# Side-chain changes in a nanobody modelled against a DUF1492 domain-containing protein

The target is a DUF1492 domain-containing protein from Eubacteriales, with the sequence: MDIKEYLNQIQRYEKVINNKLEEIEHLKLLATSISASAYGIERVQTSGSQDKIGDTIAKLVDAQRELADNVVELMDKKQKLIDVIESVKNPQYYDFLYKRYIEGKKLTVIADEMEYSEEYIKQFHGRAVNYVKEMLNFKS

The starting binder is a nanobody of 113 residues: DVQLVESGGGLVQPGGSLRLSCAASESIFNIPIMAWYRQGPGEQRELVAVIVRRSLTLYADSVKGRFTISRDNAKNMVYLLMSNLRPEDTAVYYCNRGGSNPWGQGTQVTVSS

Backbone model:
Amino acid sequence: MDIKEYLNQIQRYEKVINNKLEEIEHLKLLATSISASAYGIERVQTSGSQDKIGDTIAKLVDAQRELADNVVELMDKKQKLIDVIESVKNPQYYDFLYKRYIEGKKLTVIADEMEYSEEYIKQFHGRAVNYVKEMLNFKS
Amino acid sequence: DVQLVESGGGLVQPGGSLRLSCAASESIFNIPIMAWYRQGPGEQRELVAVIVRRSLTLYADSVKGRFTISRDNAKNMVYLLMSNLRPEDTAVYYCNRGGSNPWGQGTQVTVSS
Repeated sequence: MDIKEYLNQIQRYEKVINNKLEEIEHLKLLATSISASAYGIERVQTSGSQDKIGDTIAKLVDAQRELADNVVELMDKKQKLIDVIESVKNPQYYDFLYKRYIEGKKLTVIADEMEYSEEYIKQFHGRAVNYVKEMLNFKS
Repeated sequence: DVQLVESGGGLVQPGGSLRLSCAASESIFNIPIMAWYRQGPGEQRELVAVIVRRSLTLYADSVKGRFTISRDNAKNMVYLLMSNLRPEDTAVYYCNRGGSNPWGQGTQVTVSS
């Protein structure tokens, strides 16, 4: 368990959720396309089109279930990470950690908002991460 | 930063219905997750319902079958339709982007016999 991996878990789950949402949209479009194509061939009793529709619907249901599980996991992980950041006493470390790991802002945006140079924000980033690592008693 | 303003709360009898509204100050089109939370007196804020884009919805077990979350991206609105309300649903209800600051003032729902 790496401190960087711990702090980045929200962004990781958000990427998984976004990818799953794209998969679901693709499966919905495919299901619609297959259904439209089957309109003209339904009077020929063939398992081919119905098998493809069934397979697509099954994949859609599975993807939706996986999305639901991932969203539950994200909401739990997000709340726990927010609780950790809310325990940070230093206001500038708190502000930086929230912007970086909850709001998902890039270092350049955070530097601009906090009125830090790009060189200083990199040093500040390291200090803020080390502060949380020690607060949580992580081993490097 | 999107500001969210909750409304539609009030005093209602057990078994009654309310529709809560959440007005966003900016477009919510690119915000995939919107949620309703509630906080009872002396309690921690708890997740009630989640909507992911326009189709996937998730609910706390205590409200399944009674509450319905929806969103209208064109109007920048998120809704919570509450039915068959119970005294234990009494709380301040908050709309949020999945637990992030800032939080709005919320809207009070009171279910009283």

Residues are numbered sequentially along each chain, without an antibody numbering scheme. All structures and effects on binding are computed from predicted interfaces, and none is measured.

The site lies on the target's helices, where Leu21, Ile24, Leu67, Ala68, Val71 and Met75 form a hydrophobic surface. More polar target residues include Glu14, Asn18, Lys78 and the group of Tyr94, Asp95, Tyr98 and Glu103. The starting binder covers the hydrophobic surface with framework Leu47 and with Val52, Arg53, Leu56 and Leu58 of CDR2, while its CDR3 hydrogen-bonds to target Lys78, Tyr94 and Tyr98. This design is the first running best.

## 1. G98R/N101M

In silico, the affinity of the G98R/N101M variant declines relative to the running best. In the original CDR3, Gly98 makes a backbone hydrogen bond to target Lys78, while Asn101 hydrogen-bonds to target Tyr94 and Tyr98 and rests against the latter. The variant cannot be placed reliably, so its contacts are unknown, and neither change can be blamed alone. Both are dropped.

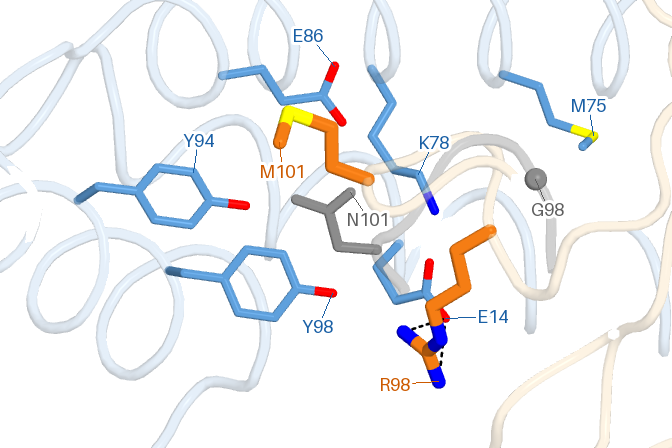
G98R/N101M with target Lys78, Tyr94 and Tyr98, showing old side chains in gray, new ones in orange and target residues in blue. Only one of the repeated predictions is pictured each time, with dashes for its possible hydrogen bonds; the discussion ignores those that don't recur across predictions.

## 2. G99K

The net prediction for G99K is poorer binding. Gly99, in CDR3, only grazes target Ile82 and Tyr98, and the lysine variant has no dependable pose. The loop may need the small size or backbone freedom of glycine, which is retained.

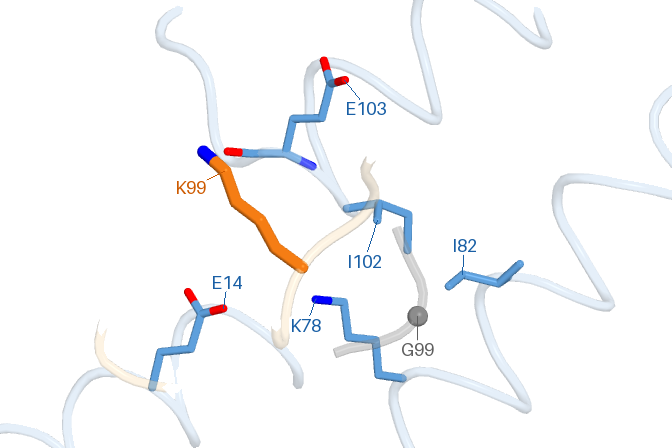
G99K laid onto the earlier design's pose, with target Lys78, Ile82 and Glu103.

## 3. P32A

In this binder, P32A reduces predicted binding. Pro32, in CDR1, lies at the edge of contact with target Asn18 and Leu21. The variant's placement is uncertain, but alanine plausibly gives up the rigidity of proline without offering more reach. The starting design remains the running best.

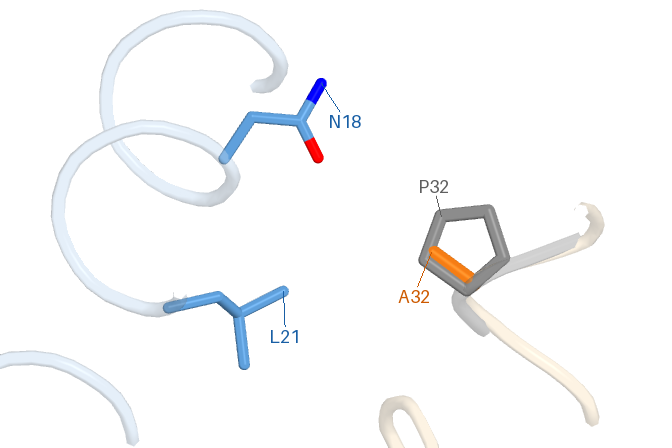
P32A superposed on the earlier design's pose, beside target Asn18 and Leu21.

## 4. P32K

If P32K is introduced, binding to the target is expected to improve. Where proline scarcely reached, binder Lys32 hydrogen-bonds to target Asn18 and packs against both Asn18 and Leu21. Lysine probably suits this mixed surface because its long hydrocarbon stem can lie against leucine while its amine finds a polar partner. P32K is carried forward.

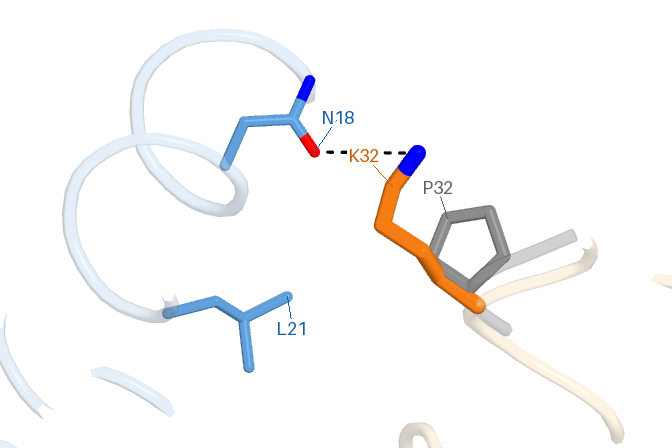
P32K with target Asn18 and Leu21.

## 5. G99D

The computed affinity of the G99D variant falls below that of the running best. Binder Gly99 lightly brushes target Lys78, Ile82 and Tyr98, and with aspartate no trustworthy arrangement emerges, despite the nearby positive charge. Since both lysine and aspartate are unfavorable here, the cause may be the loss of glycine more than the sign of the charge. The change is discarded.

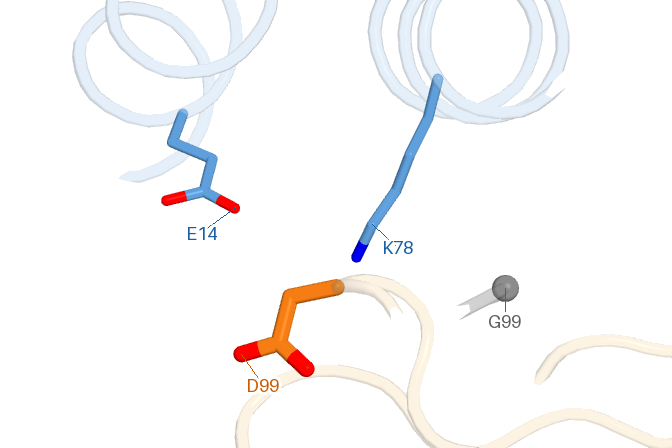
G99D laid onto the earlier design's pose, with target Glu14 and Lys78.

## 6. N101R

For N101R, the prediction is greatly improved binding. In the running best, Asn101 of CDR3 hydrogen-bonds to and packs against target Tyr98. Arginine keeps the packing and the backbone hydrogen bond, and adds salt bridges to target Asp95 and Glu103. Its long, positively charged side chain appears well matched to this acidic region, enough to outweigh a lost hydrogen bond between binder Ser100 and target Lys78. N101R joins P32K in the running best.

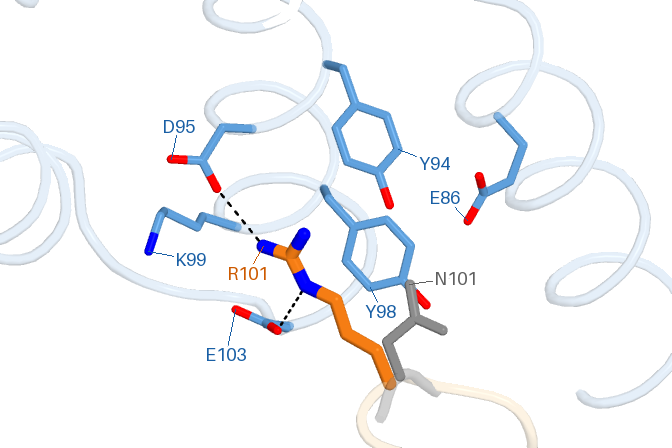
N101R with target Asp95, Tyr98 and Glu103.

## 7. L56I

In this binder, L56I sharply reduces modelled binding. Leu56 of CDR2 sits against target Leu67 and Ala68, whereas isoleucine keeps only Leu67. Farther away, binder Arg101 loses its salt bridges, although it gains packing with target Tyr94 and binder Ser100 recovers its bond to target Lys78. Branching nearer the backbone may shift how the whole nanobody sits, which would explain the cost of so conservative a change. Leucine stays.

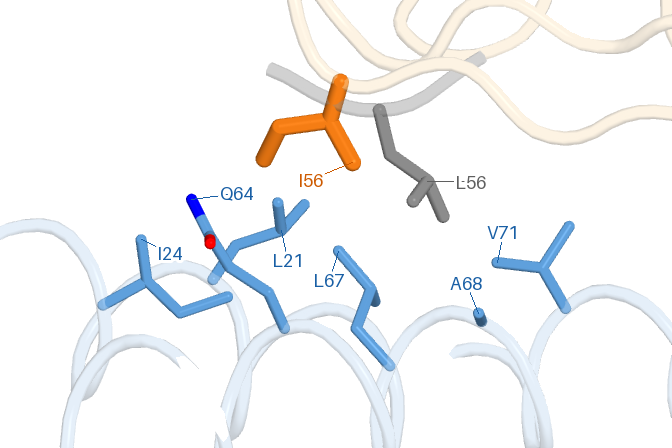
L56I with target Leu67, Ala68 and Val71.

## 8. R101Y

With R101Y introduced, binding is predicted to weaken greatly. Tyrosine preserves the packing and backbone hydrogen bond with target Tyr98 and also touches target Glu86, but it cannot form the salt bridges to Asp95 and Glu103. The binder's Ser100 hydrogen bond returns, while its Asp1 comes near the like charge of target Glu103. The result suggests that position 101 needs charge as well as bulk, and arginine is kept.

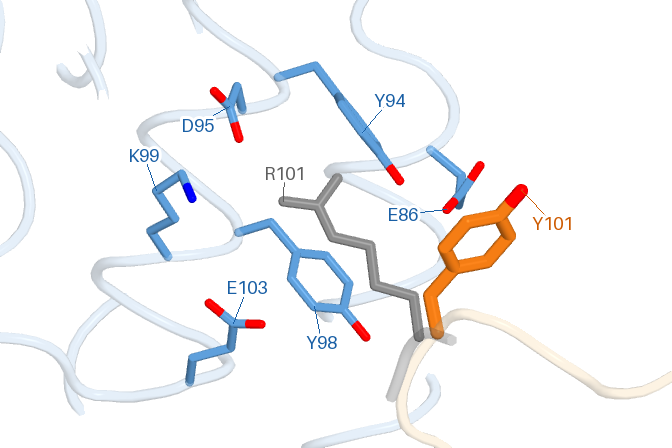
R101Y with target Glu86, Asp95, Tyr98 and Glu103.

## 9. L58F

In silico, the affinity of the L58F variant drops far below that of the running best. Leu58 of CDR2 rests on target Val71, while phenylalanine meets Leu67 and Ala68 instead. Binder Val52 also leaves target Val71, binder Lys32 loses its hydrogen bond to target Asn18 and its packing with Leu21, and binder Asp1 nears target Glu103. The larger ring seems to displace the interface, and new contacts from binder Ile33 and Ser100 do not compensate. The change is not kept.

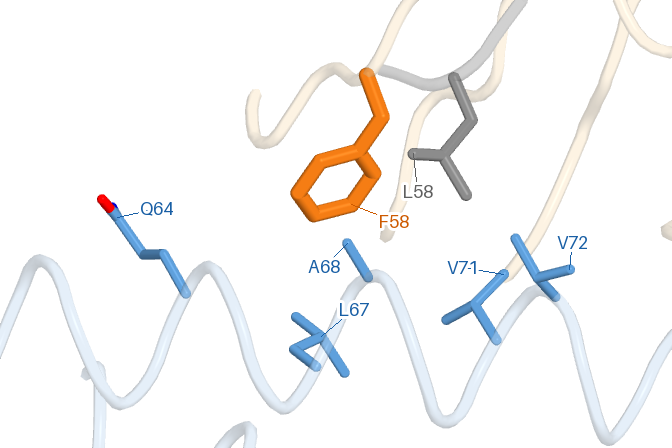
L58F with target Leu67, Ala68 and Val71.

## 10. S100M

On balance, S100M leaves predicted binding about the same. Ser100 of CDR3 makes only marginal contact, whereas methionine lies against target Lys78, Ile102 and Glu103. Binder Lys32 gains a salt bridge to target Glu14, but binder Arg101 exchanges its bridges with target Asp95 and Glu103 for a bridge to Glu86 and packing with Tyr94. Gains and losses apparently cancel, and the running best is unchanged.

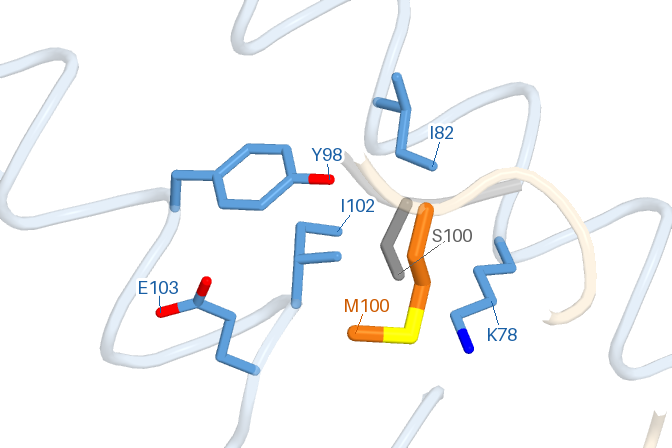
S100M with target Lys78, Ile102 and Glu103.

## 11. S55I/S100I

In this binder, S55I/S100I boosts predicted binding. Ser55 of CDR2 hardly reaches target Lys28, while isoleucine packs against target Ile24, extending the hydrophobic contact. Binder position 100 stays only loosely engaged. Binder Lys32 gains the salt bridge to target Glu14 and stops packing against Asn18, though it keeps that hydrogen bond. The new isoleucine pairing is a plausible source of the gain, but neither change is tested alone. Both are carried forward.

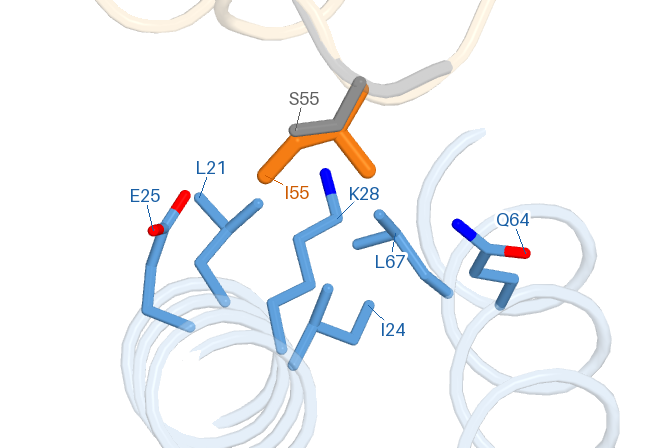
S55I with target Ile24, Glu25 and Lys28.

## 12. K32N/G99I

If K32N/G99I is introduced, binding is expected to weaken. Binder Asn32 still hydrogen-bonds to target Asn18 and touches Leu21, but, being shorter and neutral, it lacks the lysine's bridge to Glu14 and packing with Ile17. Binder Ile99 makes contacts that glycine could not, packing against target Met75, Gln79 and Ile82, yet binder Arg101 loses its bridge to target Glu103. Either change could be responsible, and both are set aside.

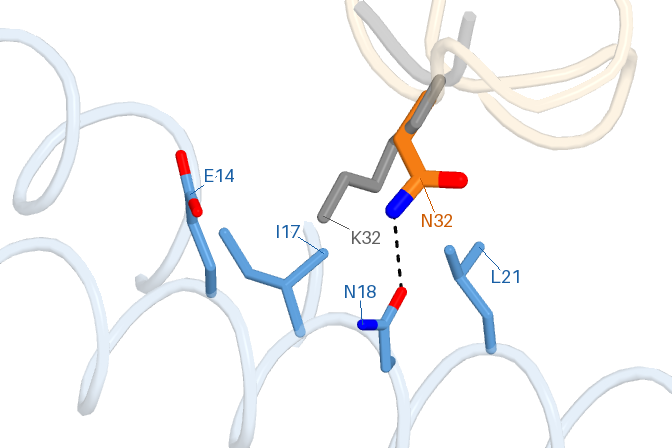
K32N with target Glu14, Ile17, Asn18 and Leu21.

## 13. I33P/V50S

The modelled affinity of the I33P/V50S variant declines steeply relative to the running best. Ile33 of CDR1 skims target Leu74 and Met75, and Val50 of CDR2 skims target Val71 and Met75. Afterwards the proline packs against Met75, the serine remains marginal, and binder Asp1 gains a salt bridge to target Lys105. These contacts do not explain the loss. One or both original residues may support the binder's own loops, and both are retained.

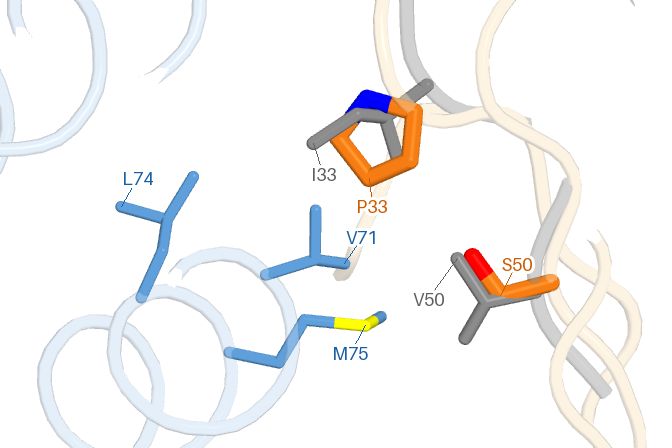
I33P/V50S with target Val71, Leu74 and Met75.

## 14. L58D

The prediction for L58D is much poorer binding. Aspartate gives up the leucine's contact with target Val71, touches Val72 instead and sits near the negative charge of target Asp69. Repulsion and the cost of placing a carboxylate on a hydrophobic surface probably both contribute. Together with step 9, this suggests that both shape and nonpolar character matter here, and leucine remains.

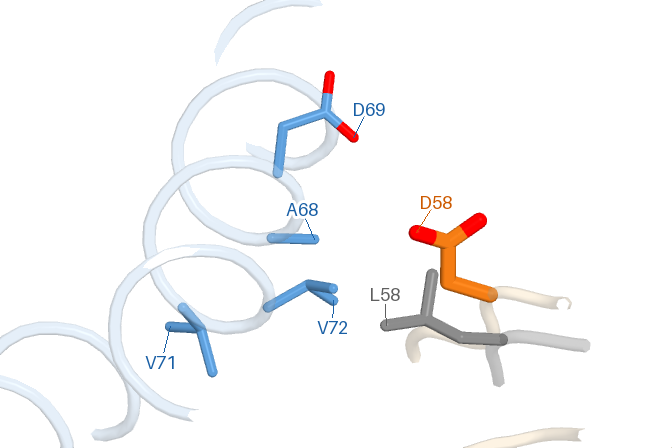
L58D with target Asp69, Val71 and Val72.

## 15. L56F

In this binder, L56F greatly reduces computed binding. Binder Leu56 now contacts target Leu67, Ala68 and Val71, and phenylalanine trades Val71 for Gln64. Binder Val52 also loses target Val71, while binder Lys32 regains packing with target Asn18 but loses its Glu14 bridge and Leu21 contact. As in step 9, an aromatic ring in CDR2 seems to unsettle distant contacts. The change is rejected.

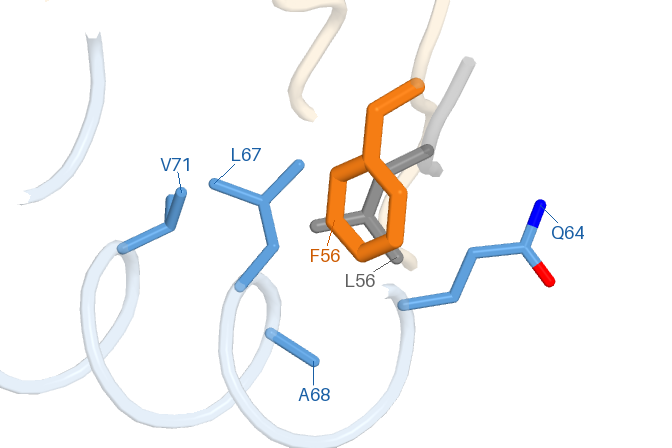
L56F with target Gln64, Leu67, Ala68 and Val71.

## The resulting design and the target's preferences

The overall best is the design from step 11, P32K/S55I/S100I/N101R, which is predicted to bind far better than the start and has a confidently modelled interface.

Its sequence is: DVQLVESGGGLVQPGGSLRLSCAASESIFNIKIMAWYRQGPGEQRELVAVIVRRILTLYADSVKGRFTISRDNAKNMVYLLMSNLRPEDTAVYYCNRGGIRPWGQGTQVTVSS

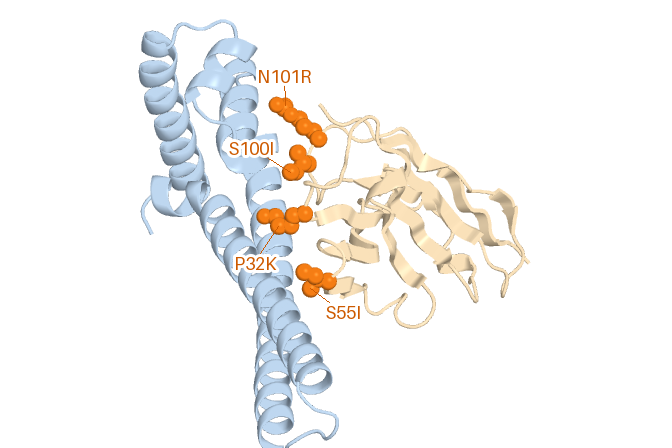
The whole final complex, with the target in pale blue, the binder in pale orange and the side chains that differ from the start as orange spheres.

The predictions favor a closely fitted aliphatic core with long, positively charged side chains on either side. Binder Leu47, Val52, Arg53, Leu56 and Leu58 cover target Leu21, Leu67, Ala68, Val71 and Met75. Binder Ile55 extends this core to target Ile24, although its benefit is seen only together with binder Ile100. In CDR1, position 32 favors lysine, which reaches target Glu14, Ile17, Asn18 and Leu21. In CDR3, position 101 favors arginine, which lies against target Tyr98 and pairs with Asp95 and Glu103, while binder Gly98 makes a backbone hydrogen bond to target Lys78.

The predictions disfavor replacing the binder's leucines at 56 and 58, whether by phenylalanine at either, isoleucine at 56 or aspartate at 58. They also argue against a charge at 99, alanine at 32, tyrosine at 101 and the paired changes G98R/N101M, K32N/G99I and I33P/V50S. A new local contact appears most useful when it leaves the CDR2 packing and the Arg101 salt bridges in place.